# Reading a minibinder interface on a TrmH-family methyltransferase, one mutant at a time

The surface this binder covers is a ridge of helix, rich in tyrosines and lysines, with a loop and two strand residues beside it. It belongs to the tRNA (guanosine-2'-O-)-methyltransferase of the TrmH family from Faecalicoccus; the chain shown may be one domain of the protein. Greasy rings, positive charges and exposed backbone lie close together here, so a binder has several kinds of chemistry to answer.

Target sequence: MELLFEGKISVKAILENQKRDIFQVIMEQGKRNKDFGYVYYLAKQRNIPVSYQTKEEIQTMASSSTHGGLLVKAGVQHHPGLPDHSLSGFLCHIDGIEDPYNLGSICRSLYAAGCNGLILMERDWSKVEPLILKASAGAFEHLSIYWIQKEEDLIYYLKQHAIPLVMAHRKDAISLYDYTFPENFCLALGGALRGISAQLAEHSTQNIFLEYGRDCRYALDTASTVSAFGFEIVRQRRK

The binder is a minibinder of 75 residues built from four helices.

Starting binder sequence: DIEELLAFFKDFDNEDLVEFVRFFLRRFGGGSNSEDTREIIRALLAQLRRRKGDDSDSDSDSDDLEELLLALLRQ

In silico complex, binder last:
Amino acid sequence: MELLFEGKISVKAILENQKRDIFQVIMEQGKRNKDFGYVYYLAKQRNIPVSYQTKEEIQTMASSSTHGGLLVKAGVQHHPGLPDHSLSGFLCHIDGIEDPYNLGSICRSLYAAGCNGLILMERDWSKVEPLILKASAGAFEHLSIYWIQKEEDLIYYLKQHAIPLVMAHRKDAISLYDYTFPENFCLALGGALRGISAQLAEHSTQNIFLEYGRDCRYALDTASTVSAFGFEIVRQRRK
Amino acid sequence: DIEELLAFFKDFDNEDLVEFVRFFLRRFGGGSNSEDTREIIRALLAQLRRRKGDDSDSDSDSDDLEELLLALLRQ
């Protein structure tokens, strides 16, 4: 399946990583600046064809007007499973992500917070990957993402490697601000659509909640919650 | 392959070329020099030298960048 990715941020992210097949870079004719030079350099290093098209030709294929004359044709992102070895650091599992904008925002927040791996349930995002990548500001391509078929796979993996499961859930929970994260852990959050998985909750080492500064009628969206947890983790890992 | 690189960089205006060379030196100036990277350095040098000879633009920043690119080739 061939997808079209538009704009310098998406194009750079794809070329800087080894996460999908890359078929062709497309550049606007006669347009040259630092970003074009860098993209050309990366394409050259990997023997990726570069084609030049008029502004009008690009307009017939593009879905946006903000591409800046830089595009790439590439395949779907590879879906690696959990490895046999123990992953280190800040792992995150999120279930119940309902749309590509939410996935992109979550990836952006996790990447900025230094997440070492995002673990997701297998799902076909293939047709909307250009939207996800753009919404993530490239983080969807930079972040290590591991795909599982069922939650039992994650539970088995965490037990096998003695990785604590920390759940964002209010039952028998302590405030995020009173919890000290271990060096290696998996933070699990439920999405807005599905909430907390009962199966994962049974295997939680510790539940934590985000203590709000006031009584709120409605919870934060998942991406905002991820940012709040992620940047407390950043604060704790500082030296 | 050098001719393709020269054609690509020929379309840069002088200000964009200088900006790209500064970016390139900052990002790749302390690293390994693959043959592909050396070929790009040679193309950039050729463009900087060509524009210096054809233009009344006497830019000391361009001379500094040329020397830094030459130093990378000597590594």

On the target, the helices supply E16, K34, F36, G37, Y38, Y40, Y41, K44 and Q45, the strands M27 and Y52, and the loops G30, R32 and N33. The binder meets them mostly with helices 1 and 2, while the start of helix 3 reaches Y41. Every structure and every binding outcome below comes from computation, and none has been measured at the bench.

Each mutant is compared with the running best, which at first is the starting design. A mutant that improves on it takes its place.

1. Should I expect D1N plus I40L to leave binding to the target intact, or change it? In the running best, the binder's D1, in the loop before helix 1, only brushes the target's K44. Its I40, on helix 3, rests against the target's Y41. The prediction is that binding stays about the same, so the running best stands. L40 still rests on Y41, while N1 has no lasting contact. Isoleucine and leucine are similar in size and equally greasy, which probably explains the easy swap at 40. The model also loses the salt bridge between the binder's D11 and the target's R32, and the contacts don't show why that costs nothing here.

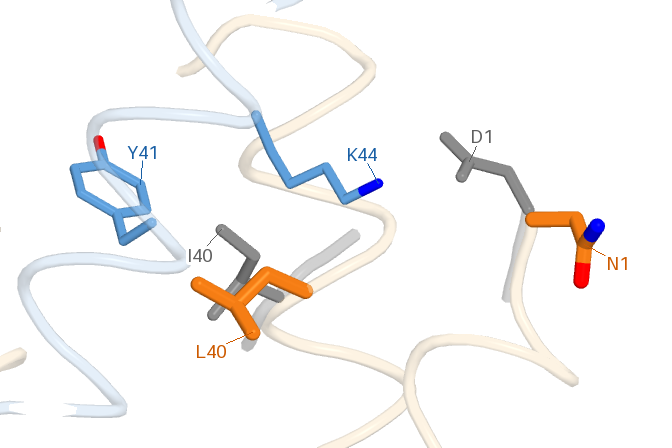
Close-up of D1N and I40L, with the old side chains in gray, the new ones in orange and the target's Y41 and K44 in blue. The close-ups each come from a single predicted structure, whose polar contacts are dashed; the text counts only contacts that most of the models share.

2. If we make F12L plus S34T, do we lose affinity? The binder's F12 sits in the loop between helices 1 and 2, against the target's R32 and N33. Its S34, in the loop before helix 3, grazes the target's Q45. Yes, predicted affinity falls, and by a large margin; the running best stays. The model no longer settles on one way of docking, so there are no new contacts to read. Leucine has no aromatic ring to lay against R32 and N33, which may be part of the trouble, but the two mutations are not tested apart.

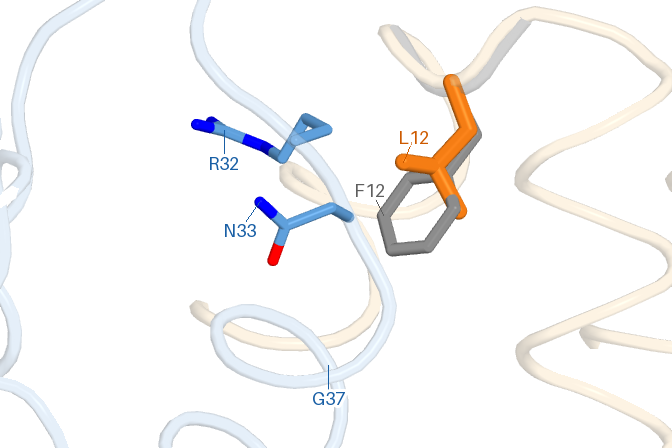
Close-up of F12L laid onto the earlier design's pose, with the target's R32, N33 and G37.

3. Does F8H plus R27N damage binding to the target? The binder's F8, on helix 1, fills a pocket formed by the target's M27, R32, F36, G37, Y40 and Y52. Its R27, on helix 2, forms a salt bridge with the target's E16 and both hydrogen-bonds to and lies against Y38. It does: binding is predicted to suffer badly, and the mutant is dropped. The docked arrangement becomes too uncertain to interpret. Histidine is more polar than phenylalanine, and asparagine lacks the charge that pairs with E16, so either loss could matter. The pair can't say which does.

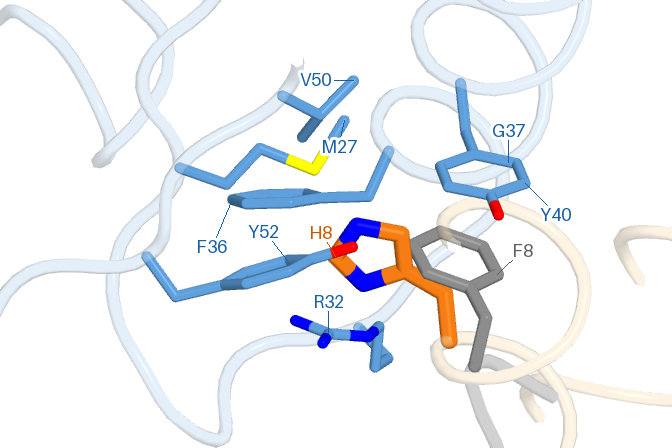
Close-up of F8H laid onto the earlier design's pose, with the target's M27, R32, F36, G37, Y40, V50 and Y52.

4. If D11E were adopted, would it be worth keeping for binding purposes? The binder's D11, near the end of helix 1, lies against the target's R32 and forms a salt bridge with it. Yes, binding is predicted to improve, and E11 enters the running best. The new residue makes the same two kinds of contact with R32 as the old one. Glutamate keeps the negative charge on a longer side chain, and that extra reach may suit R32 better, though the contacts alone don't prove it.

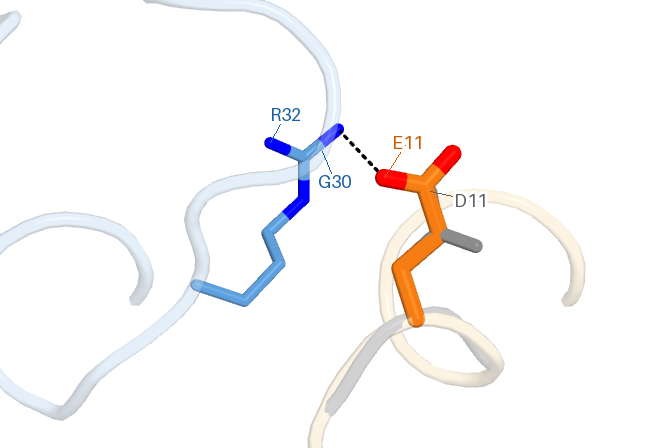
Close-up of D11E, with the target's G30 and R32.

5. Should I prioritize D16N plus I40F when choosing which binders to make? The binder's D16, at the start of helix 2, touches the target's N33, and its I40 rests on the target's Y41. Yes, prioritize it: predicted binding rises, and both mutations are carried forward. N16 still touches N33, and its side chain now hydrogen-bonds to the backbone of R32. F40 covers the target's Y40 as well as Y41. A larger, aromatic side chain plausibly suits a pair of tyrosines, but the gain belongs to the two mutations together.

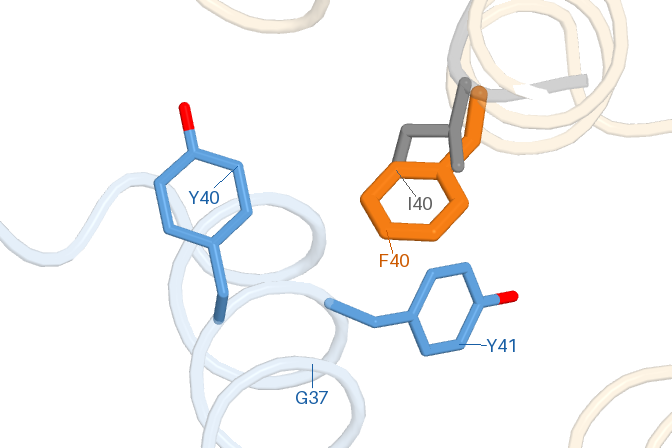
Close-up of I40F, with the target's G37, Y40 and Y41.

6. Should I expect S62A to leave binding intact, or change it? The binder's S62 is on helix 4 and has no lasting contact with the target. Leave it intact: the predicted change is negligible, and the running best keeps its serine. A62 doesn't touch the target either. A small swap away from the interface gives binding little to respond to, which is the likely reason.

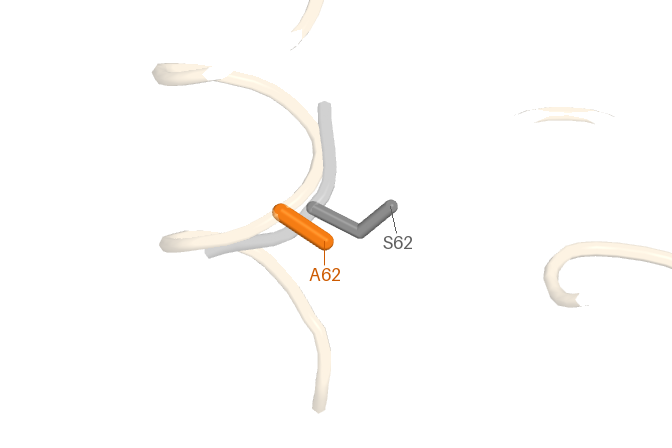
Close-up of S62A, where no target residue is close enough to be drawn.

7. If we make E11N, do we lose affinity? The binder's E11, now part of the running best, lies against the target's R32 and holds it in a salt bridge. Yes, affinity is predicted to fall, clearly though not drastically, so E11 stays. N11 makes only slight contact with R32, and the salt bridge is gone. Asparagine is polar but uncharged, so the likely cost is the lost attraction to a positive arginine.

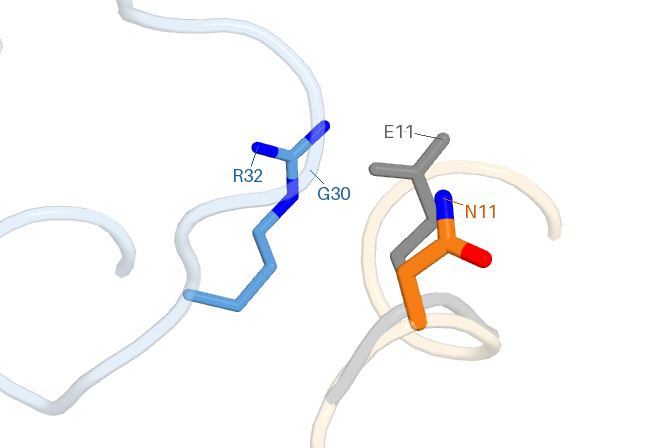
Close-up of E11N, with the target's G30 and R32.

8. Does F20Y damage binding to the target? The binder's F20, in the middle of helix 2, lies against the target's K34, G37 and Y38. It does: predicted binding suffers, by a plain margin, and F20 remains. Y20 keeps K34 and G37 and adds a hydrogen bond to the backbone of G37, but loses Y38. Elsewhere, the binder's F40 gains contact with K44, while its R27 loses the salt bridge with E16. The added hydroxyl is polar, and its one new bond apparently doesn't repay what is lost around it.

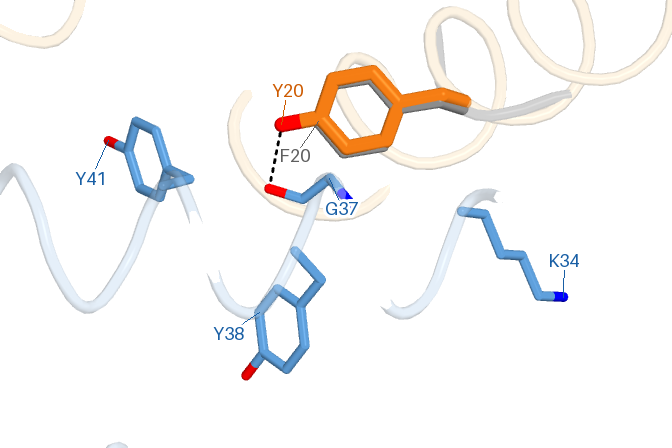
Close-up of F20Y, with the target's K34, G37, Y38 and Y41.

9. If E19L plus F24Y were adopted, would it be worth keeping for binding purposes? Both residues are on the binder's helix 2. E19 lies along the target's K34 and forms a salt bridge with it, and F24 rests on the target's Y41. No, binding is predicted to decline sharply, and the running best is unchanged. L19 still touches K34 but, having no charge, can't form the salt bridge. Y24 leaves Y41 for K34 and Y38 and hydrogen-bonds to K12 and D35. Around them, the binder's L5 gains Y41, and its F9 and F12 gain G37, while F8 loses G37, F23 loses Y38 and F40 loses Y40. New contacts, then, don't guarantee a better prediction, and the blame can't be divided between the two mutations.

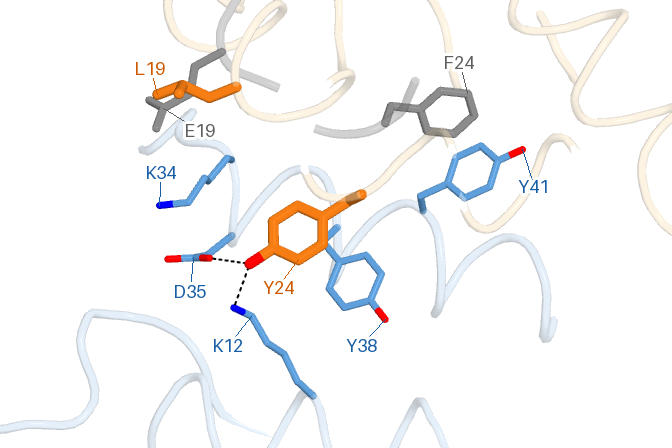
Close-up of E19L and F24Y, with the target's K12, K34, D35, Y38 and Y41.

10. Should I prioritize E4D plus F12L plus F20L plus F23N when choosing which binders to make? The binder's E4, on helix 1, forms a salt bridge with the target's K44. F12 lies on R32 and N33, F20 on K34, G37 and Y38, and F23, also on helix 2, on K34 and Y38. No, deprioritize it: predicted binding falls steeply, and all four original residues stay. No dependable docking emerges from the model. Three aromatic rings vanish at once, which is a likely cause, but nothing here separates one mutation from another.

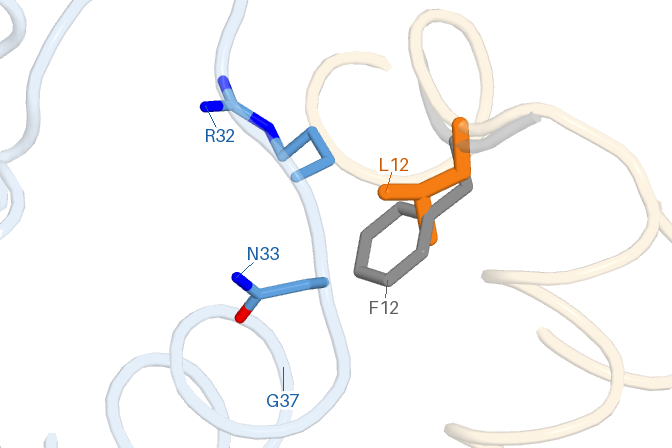
Close-up of F12L laid onto the earlier design's pose, with the target's R32, N33 and G37.

11. Should I expect F24R to leave binding intact, or change it? The binder's F24 rests on the target's Y41. Change it, and much for the worse, according to the prediction; F24 stays. The model can't place this mutant reliably against the target. Because the mutation is made alone, the loss does belong to position 24. Arginine puts a positive charge where a greasy ring had been, close to a surface that already carries lysines, and that is the probable problem.

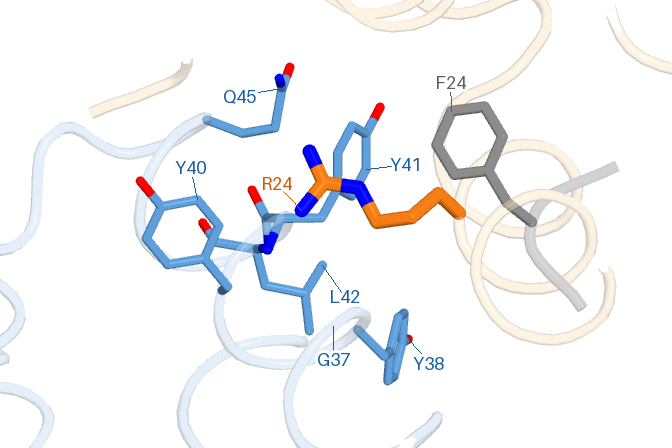
Close-up of F24R laid onto the earlier design's pose, with the target's G37, Y38, Y40, Y41, L42 and Q45.

12. If we make L5I plus G31K, do we lose affinity? The binder's L5, on helix 1, lies against the target's Y40, while G31, in the loop after helix 2, has no lasting contact. No, we gain it, by prediction, and both mutations join the running best. I5 keeps Y40, K31 still touches nothing steadily, and the binder's F9 now reaches the target's G37. These contacts barely explain the improvement, and the two mutations share the credit.

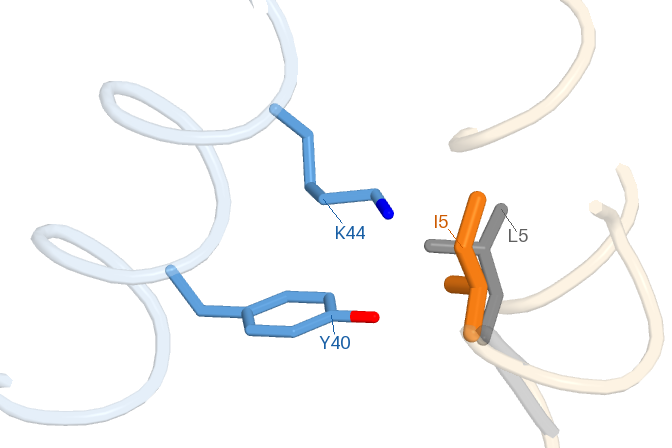
Close-up of L5I, with the target's Y40 and K44.

13. Does D1R plus E4D plus F20S plus D36G damage binding to the target? The binder's D1 has no lasting contact, E4 pairs with the target's K44, F20 lies on K34, G37 and Y38, and D36, at the start of helix 3, just reaches Q45. It does: the predicted loss is large, and the running best holds. The docking is again too unsettled to describe. Serine is far smaller than phenylalanine and polar, so the emptied space at 20 is a reasonable suspect, though only one of four.

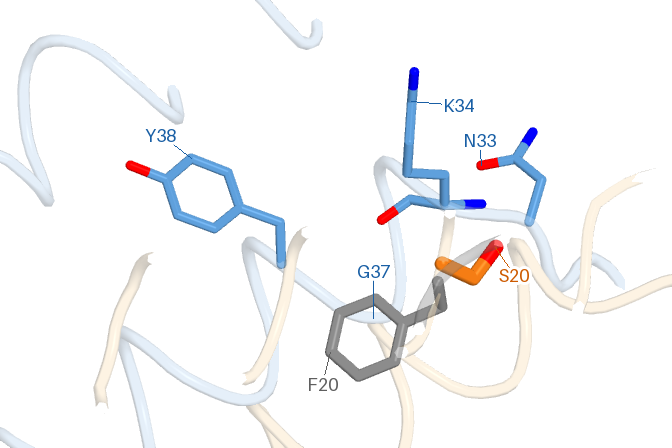
Close-up of F20S laid onto the earlier design's pose, with the target's N33, K34, G37 and Y38.

14. If I5V plus F8N plus N16L plus F23V were adopted, would it be worth keeping for binding purposes? The binder's I5 lies on the target's Y40, and F8 fills its six-residue pocket. N16 touches N33 and hydrogen-bonds to the backbone of R32, and F23 lies on K34 and Y38. No, binding is predicted to decline heavily, and none of the four is kept. The model offers no trustworthy contacts for the mutant. Polar asparagine is a poor match for the greasy pocket around F8, and leucine can't make N16's side-chain hydrogen bond; either could contribute.

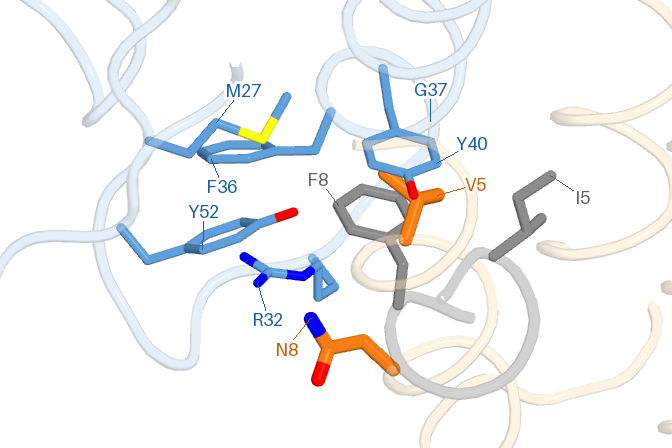
Close-up of I5V and F8N laid onto the earlier design's pose, with the target's M27, R32, F36, G37, Y40 and Y52.

15. Should I prioritize D59T when choosing which binders to make? The binder's D59 is in the loop before helix 4, with no lasting contact to the target. No particular reason: predicted binding is essentially unchanged, and D59 stays. T59 makes no contact either, so its distance from the interface probably explains the result.

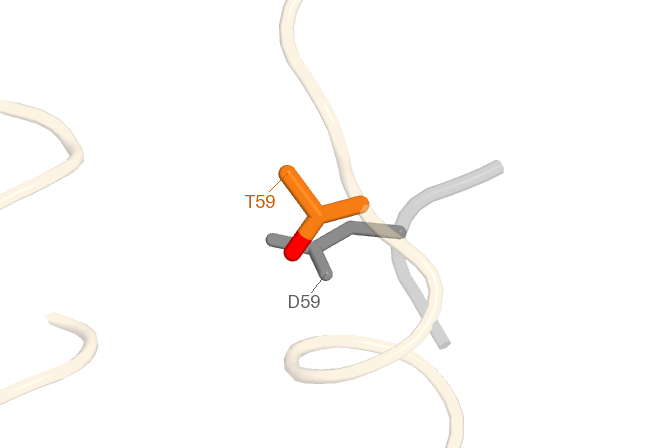
Close-up of D59T, where no target residue is close enough to be drawn.

16. Should I expect E19D plus S34D to leave binding intact, or change it? The binder's E19 lies along the target's K34, and the binder's S34 grazes the target's Q45. Leave it intact: the prediction is about level, so the running best isn't replaced. D19 still lies on K34, and D34 still grazes Q45. Aspartate keeps the negative charge at 19 beside a positive lysine, which may be why the change is tolerated.

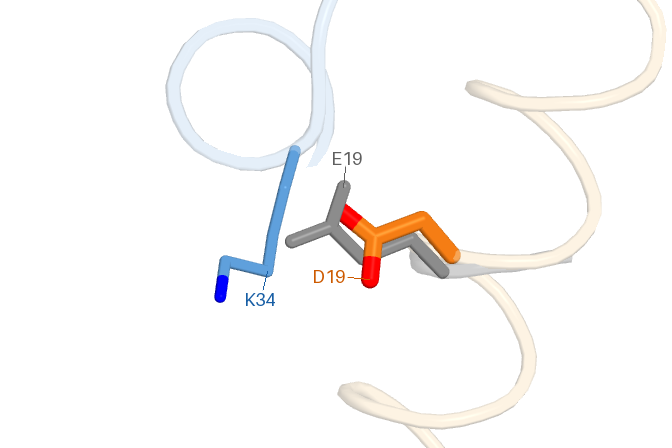
Close-up of E19D, with the target's K34.

17. If we make L25V plus D36V plus G53A plus D61E, do we lose affinity? Only the binder's D36 is near the target, just reaching Q45. L25 on helix 2, G53 on helix 3 and D61 on helix 4 make no lasting contact. No, we gain it, the prediction says, and all four mutations are carried forward. V36 now lies against K44 and Q45, the binder's S34 hydrogen-bonds to Q45, and F40 adds K44. Removing a negative charge near K44 might seem unwise, yet valine's greasy surface may suit the lysine's long chain. The other three mutations can't be ruled out as contributors.

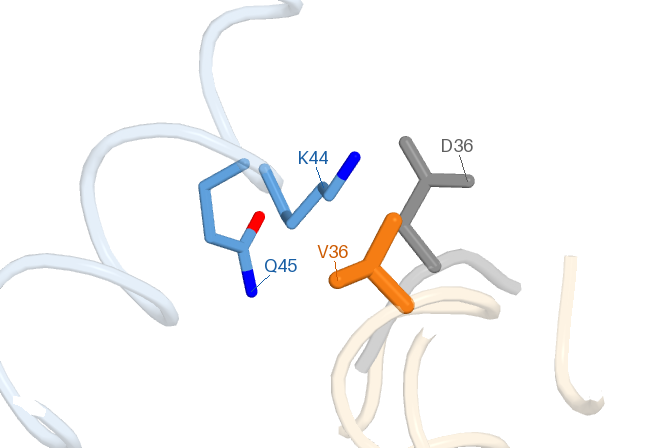
Close-up of D36V, with the target's K44 and Q45.

This last mutant is the overall best, and its predicted binding is far better than the starting design's. It carries L5I, D11E, D16N, L25V, G31K, D36V, I40F, G53A and D61E.

Final binder sequence: DIEEILAFFKEFDNENLVEFVRFFVRRFGGKSNSEVTREFIRALLAQLRRRKADDSDSDSESDDLEELLLALLRQ

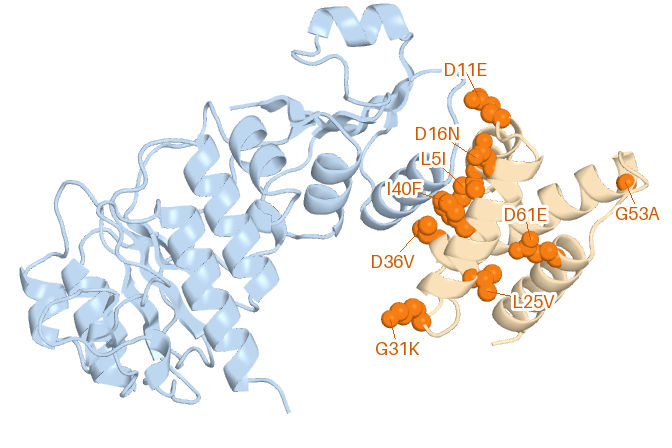
The whole final complex, with the target in pale blue, the binder in pale orange and the side chains that differ from the start as orange spheres.

What does this target want from a binder? The predictions favor aromatic side chains along one face of helices 1 and 2. The clearest evidence is at the binder's 20 and 24, where single mutations show that a tyrosine at 20 costs binding and an arginine at 24 costs far more. Phenylalanine also looks right at 8, 12 and 23, but every replacement there came with other mutations, so that advice is less certain. At 40, leucine does no better than isoleucine, while phenylalanine arrives with a gain it shares with D16N.

Around the rings, the predictions favor matched charge. Glutamate at 11 is the best supported choice, since aspartate and asparagine both do worse against the target's R32. An acid at 19 suits K34, with glutamate and aspartate about equal. E4 facing K44 and R27 facing E16 are sensible to keep, though neither is tested alone. Asparagine at 16, isoleucine at 5 and valine at 36 belong to improved combinations and deserve the same caution.

What to avoid is polar or charged replacements for the buried rings, and uncharged ones for the acid that holds R32. Positions far from the target, such as 59 and 62, look free to vary, with little to gain from them.